Mutating a minibinder against a BetI-type repressor domain

Our target is a BetI-type transcriptional repressor C-terminal domain-containing protein from Nocardia.

Target sequence: MLNLGAFGGGAALRDREYSALYARQAALLRRGQDHGQLRADLDPQLLAVTYQGMVDSMLDYLDTNPDVDPLTYADHVADVLLAGITPPGKR

Starting binder: MDEEEVSDEEYEDAEELVEKFIKFKLERFEKVFKRLKERFKEYVEDSDGKSPSKTPPEAPYLLELIEQLRKWYLAKFKEYAEKLIEKIKEKKKK

Structure prediction before any mutation:
């Protein structure tokens, strides 16, 4: 009965675990921004939340839509992630 | 795979069905993350291939971000699978 799309146990535990993941990813992204290697005009915390949300949505959608090709969706997500993090002028 | 594949199980039928389901979800999960990493590696090789033997500066951050996500989801999937199997064993104990 439980769906993996919900991930983990109770809401309080899940919130705490997400918070730690976001902090690690925001620190990684902030470092890239500080070194001029990632675009610096986006908030690294919101960027981490956004990227995890995209991966969450993909996994949940694939669970409930078996006709969707998982490799096609992964390519779509990769395109959006790449386009969103590359500094302007590197196209 | 078909669900009637009689491999080597003398395990309880409900437990085996759950294990097959878990393996199917894990395989799909691994396939998706493998593809994301391949796309980031392809992007790296394309976007600055004229630089002599240097990876574009965003590549390590993208690959590490995806690896952090993969590890996190894998740990959550394992937790979920263990709890599901435990619930099945408790019901069969009766």
């Amino acid at each position: 009965m439980l769906n993996l799309g919900a991930f983990g146990g109770g809401a309080a535990l899940r919130d705490r675990e997400y918070s730690a993941l976001y902090a690690r990813q925001a620190a990684l992204l902030r470092r890239g921004q500080d070194h001029g290697q990632l675009r610096a005009d986006l908030d690294p915390q919101l960027l981490a939340v956004t990227y995890q949300g995209m991966v969450d949505s993909m996994l949940d959608y694939l669970d409930t839509n078996p006709d969707v090709d998982p490799l096609t969706y992964a390519d779509h997500v990769a395109d959006v992630l790449l386009a969103g993090i590359t500094p302007p002028g590197k196209r | 795979m078909d669900e009637e594949e009689v491999s080597d199980e003398e395990y309880e039928d409900a437990e085996e069905l759950v294990e097959k389901f878990i393996k199917f979800k894990l395989e799909r999960f691994e396939k998706v993350f493998k593809r994301l990493k391949e796309r980031f590696k392809e992007y790296v090789e394309d976007s600055d291939g004229k630089s002599p033997s240097k990876t574009p500066p965003e590549a390590p951050y993208l690959l590490e971000l995806i690896e952090q996500l993969r590890k996190w989801y894998l740990a959550k999937f394992k937790e979920y699978a263990e709890k599901l199997i435990e619930k099945i064993k408790e019901k069969k104990k009766k």

Every structure and binding outcome here is computed rather than measured.

We evaluate R35F with F40L first, and the result is predicted to bind as tightly as the template, our best design so far. On the binder's first helix, F35 gives up a salt bridge to target D75 but still rests against L71 and A74. The smaller L40 keeps target A78 and lets go of L81 and L82. A new hydrogen bond from binder Y43 to target D79 may compensate. We keep neither mutation.

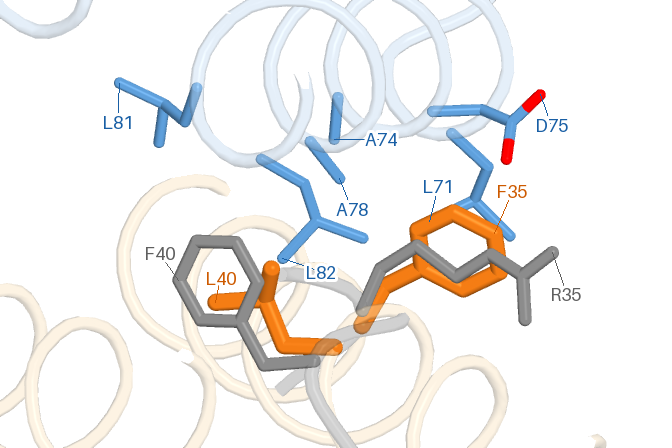
R35F and F40L near target L71, A74, D75, A78, L81 and L82, with old side chains gray, new ones orange and target residues blue. Each close-up shows one of several predicted models, with close polar atoms joined by dashes; the text follows the consensus of the predictions, so the two can differ.

Against the target, the A81K candidate is expected to perform on par with the template. Neither residue at this second-helix position makes lasting contact with the target, so we leave the alanine.

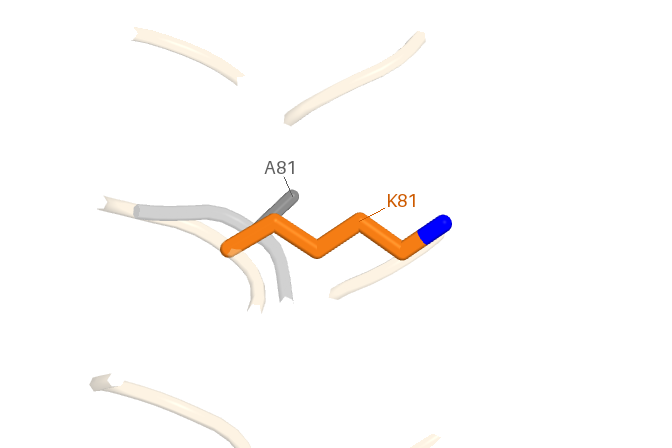
A81K, with no target residue close enough to draw.

If we make R28H and V32W, binding is probably compromised. In the template, R28 forms a salt bridge with target D63 and a hydrogen bond to the L62 backbone, while V32 nestles against M58 and P70. The candidate has no reliable docked structure. Histidine may be too short or tryptophan too bulky, and we cannot separate the two.

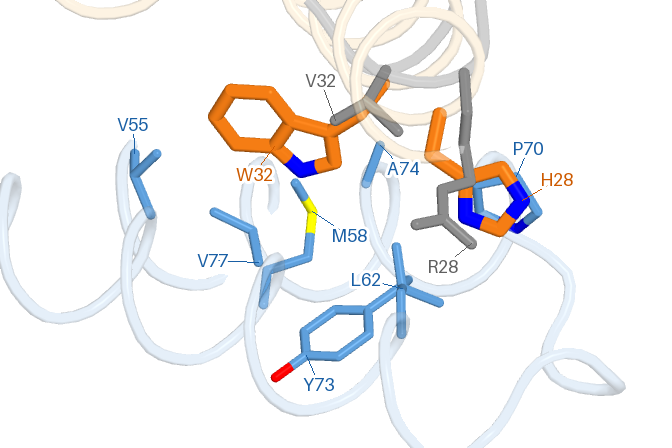
R28H and V32W near target M58, L62 and P70.

The L65K mutant should bind less avidly than the template. L65, on the second helix, lies against target L29 and Y51, and with lysine there the prediction finds no convincing placement. Burying a charge in that greasy patch is the likely cost.

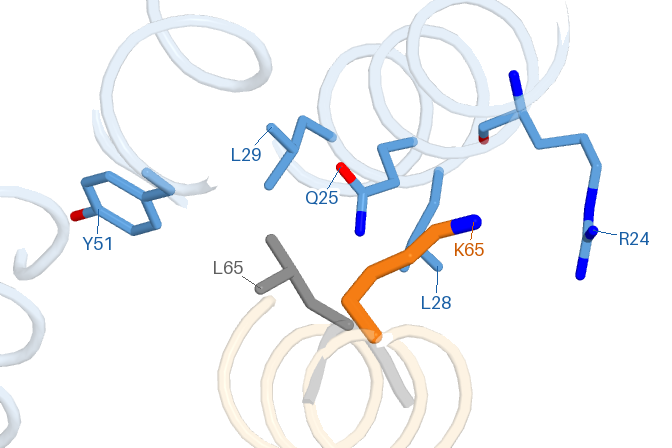
L65K overlaid on the template's pose, near target Q25, L28, L29 and Y51.

R28K with F33Q is predicted to preserve affinity. Lysine, also long and positive, retains the links to target D63 and the L62 backbone. F33 only grazes target V55 and L59, so glutamine has little contact to lose. The template stands.

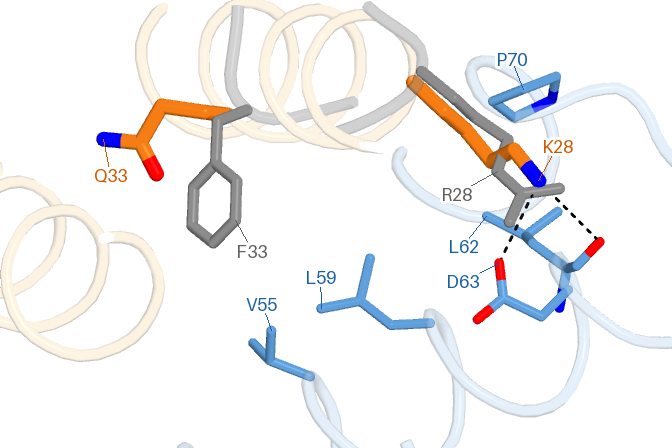
R28K and F33Q near target V55, L59, L62, D63 and P70.

The candidate with L36K and L62Q should bind less tightly than the template. Binder L36 covers target A74, V77 and A78, and binder L62 meets I85. With both made polar, no dependable pose emerges. Lost hydrophobic packing is a plausible reason, at either site or both.

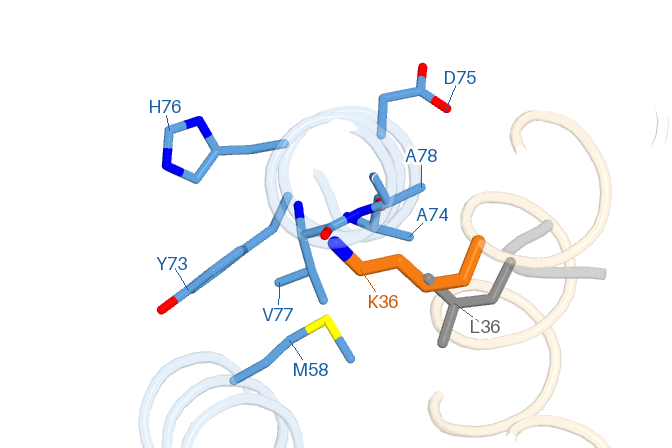
L36K overlaid on the template's pose, near target A74, V77 and A78.

Now we evaluate K76W with Y80V, and the modelled binder is about as tight as the template. On the second helix, tryptophan trades a salt bridge with target E17 for packing against R14, while valine loses the tyrosine's contact with L2 and L4. Those original contacts seem dispensable, but we have no gain to carry forward.

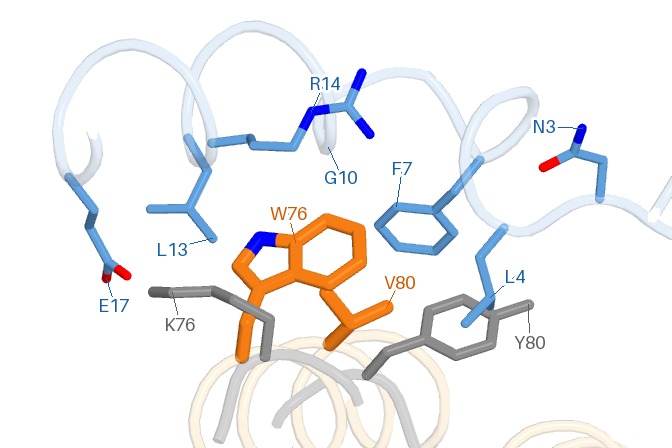
K76W and Y80V near target L4, R14 and E17.

Against the target, the L69D candidate is predicted to perform far better than the template. On the second helix, leucine simply leans on target Q25 and Q52. Aspartate hydrogen-bonds to Y51 and Q52, which suggests that this spot rewards an acceptor for those polar groups. The whole binder also shifts, bringing its R28 to target P66 and the V68 backbone, so the benefit may be more than local. L69D enters the template.

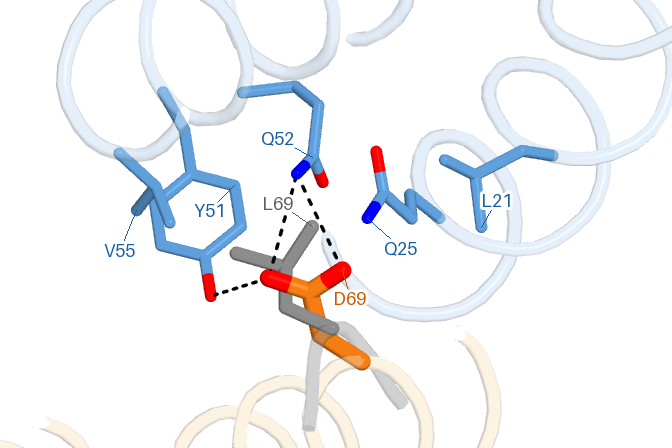
L69D near target Q25, Y51 and Q52.

If we add K76F, binding is probably untouched. The salt bridge to target E17 dwindles to a glancing contact, apparently at little cost. We keep the lysine.

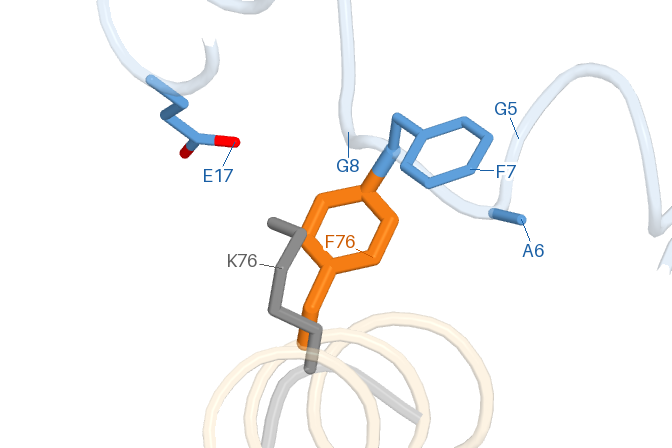
K76F near target F7 and E17.

The Y43M mutant should bind far less avidly than the template. In the shifted pose, this first-helix tyrosine hydrogen-bonds to the backbone of target Q37 and sits against L82 and T86. Methionine holds on to L82 alone. We can infer that the site wants a ring with a polar group to fasten it to the target's loops.

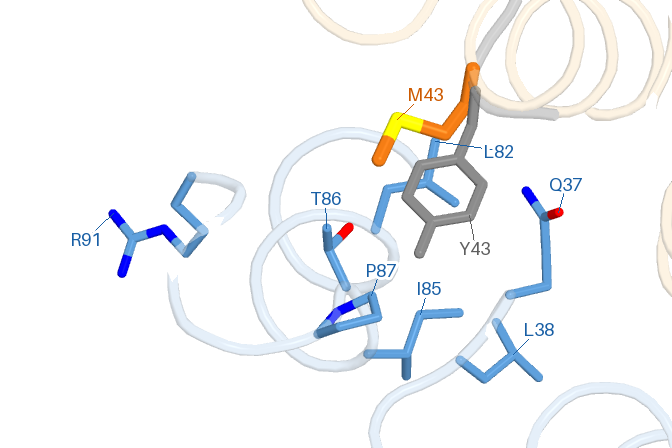
Y43M near target Q37, L82 and T86.

Y43H with Y73K is predicted to leave affinity about where it is. Histidine keeps target L82 and T86 and hydrogen-bonds to T86, which fits our idea of a polar ring. On the second helix, K73 turns the tyrosine's hydrogen bond with target D56 into a salt bridge, adds a bond to Q52 and still touches L59. One mutation could be offsetting the other, and we adopt neither.

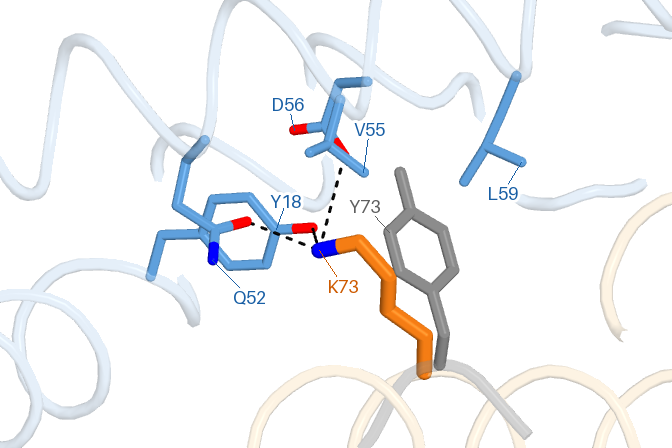
Y73K near target Q52, D56 and L59.

The candidate with E64Q and D69V should bind far less tightly than the template. Q64 rests on target L28 just as the glutamate does. Valine still touches target Y51 but cannot hydrogen-bond to it or to Q52, and binder Y43 and L62 lose their bonds to target Q37. Suspicion falls on D69V, though we have not isolated it.

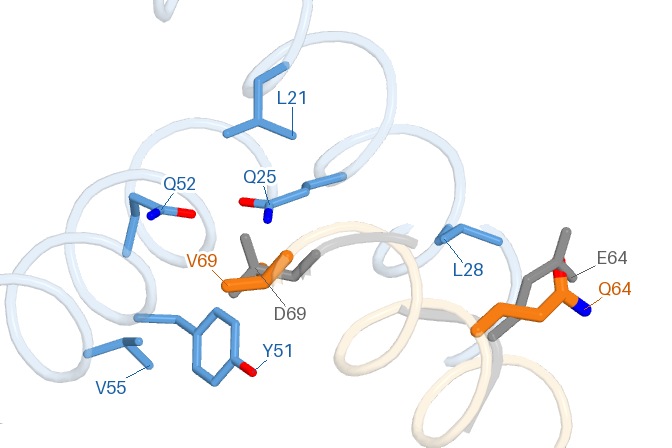
E64Q and D69V near target L28, Y51 and Q52.

Here we evaluate R28L, and the result is a looser predicted binder than the template. Arginine now donates hydrogen bonds to the backbone of target L62, N65, P66 and V68. Leucine packs against L62 and P70 but has no donor on its side chain, which probably explains the loss.

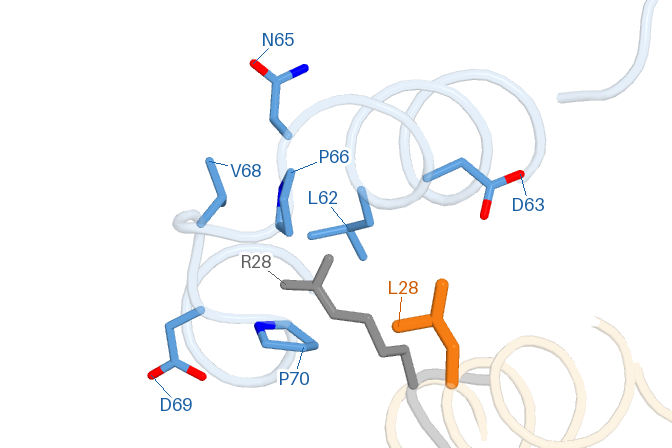
R28L near target L62, N65, P66, V68 and P70.

Against the target, the F33H candidate is expected to perform worse than the template. In this pose F33 packs against target V55, and histidine makes no lasting contact. Glutamine was tolerated here alongside R28K, but that was before the shift, so the hydrophobic ring may matter more now.

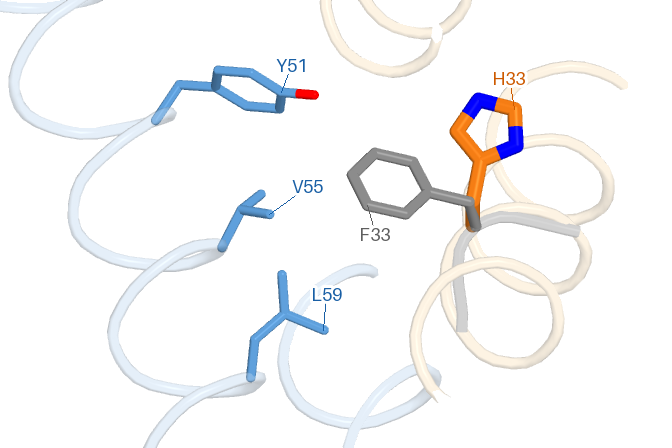
F33H near target Y51, V55 and L59.

If we make V44H and K76H, binding is probably unchanged. On the first helix, either residue at position 44 only brushes target Q37, and H76 replaces the salt bridge to target E17 with a hydrogen bond. The template stays.

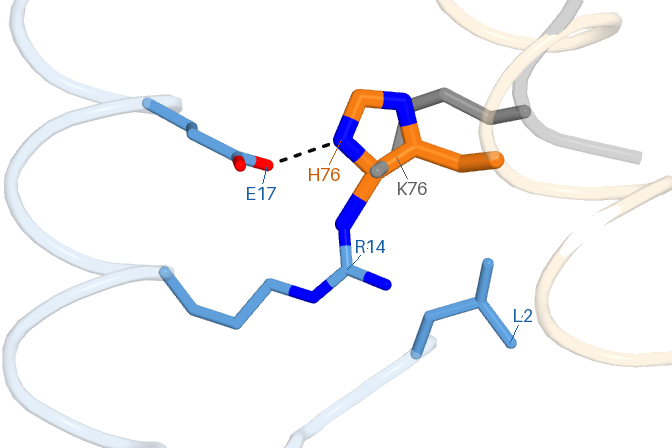
K76H near target L2, R14 and E17.

The mutant carrying A59N and Y73K should bind more avidly than the template. In the binder's loop, A59 scarcely reaches target Q37, whereas N59 lies against H35 and hydrogen-bonds to Q37 through its backbone. K73 again pairs its positive charge with target D56 and bonds to Q52, and binder Y43 gains packing on target L38 and I85. We have not seen either mutation alone, so the credit goes to the pair, and both join the template.

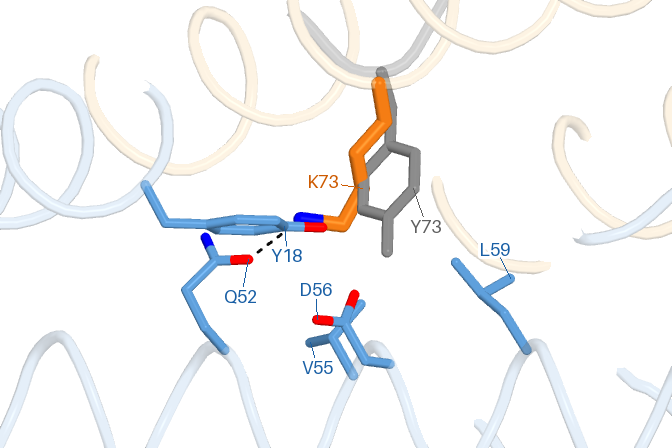
Y73K near target Q52, D56 and L59.

K76F, on this updated template, is predicted to preserve affinity. The ring settles against target L13 and R14 in place of the salt bridge to E17, seemingly an even exchange. The lysine remains.

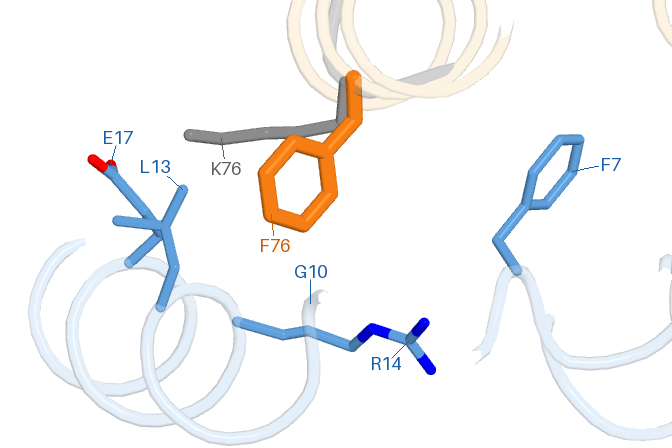
K76F near target L13, R14 and E17.

Our best design therefore carries A59N, L69D and Y73K, and it is predicted to bind far better than the starting binder.

Final binder: MDEEEVSDEEYEDAEELVEKFIKFKLERFEKVFKRLKERFKEYVEDSDGKSPSKTPPENPYLLELIEQDRKWKLAKFKEYAEKLIEKIKEKKKK

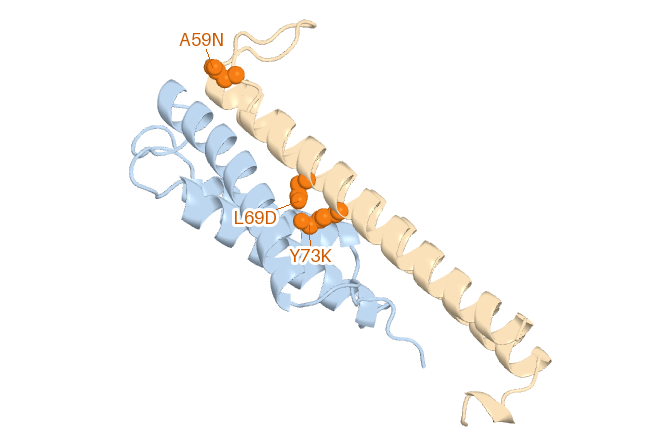
The final complex, with the target pale blue, the binder pale orange and the mutated side chains as orange spheres.

So what does this target want? The predictions favor hydrophobic packing fastened by well-placed polar groups. The clearest preference is for a short hydrogen-bond acceptor at binder position 69, facing target Y51 and Q52. Position 43 favors a ring that can hydrogen-bond near target Q37 or T86, and position 28 a long, positive donor for the target backbone from L62 to V68. Asparagine at 59 and lysine at 73 are favored together, meeting target H35 and Q37 on one side and Q52 and D56 on the other.

For the packing, the predictions favor leucine at binder position 65 and, in the final pose, phenylalanine at 33. Binder V32, L36 and L62 also seem worth keeping, although that evidence comes from paired mutations. Position 76 accepts varied side chains, and 44, 80 and 81 look permissive. What they counsel us to avoid is putting charge into the hydrophobic patches, or trading the hydrogen bonds at 28, 43 and 69 for nonpolar contact alone.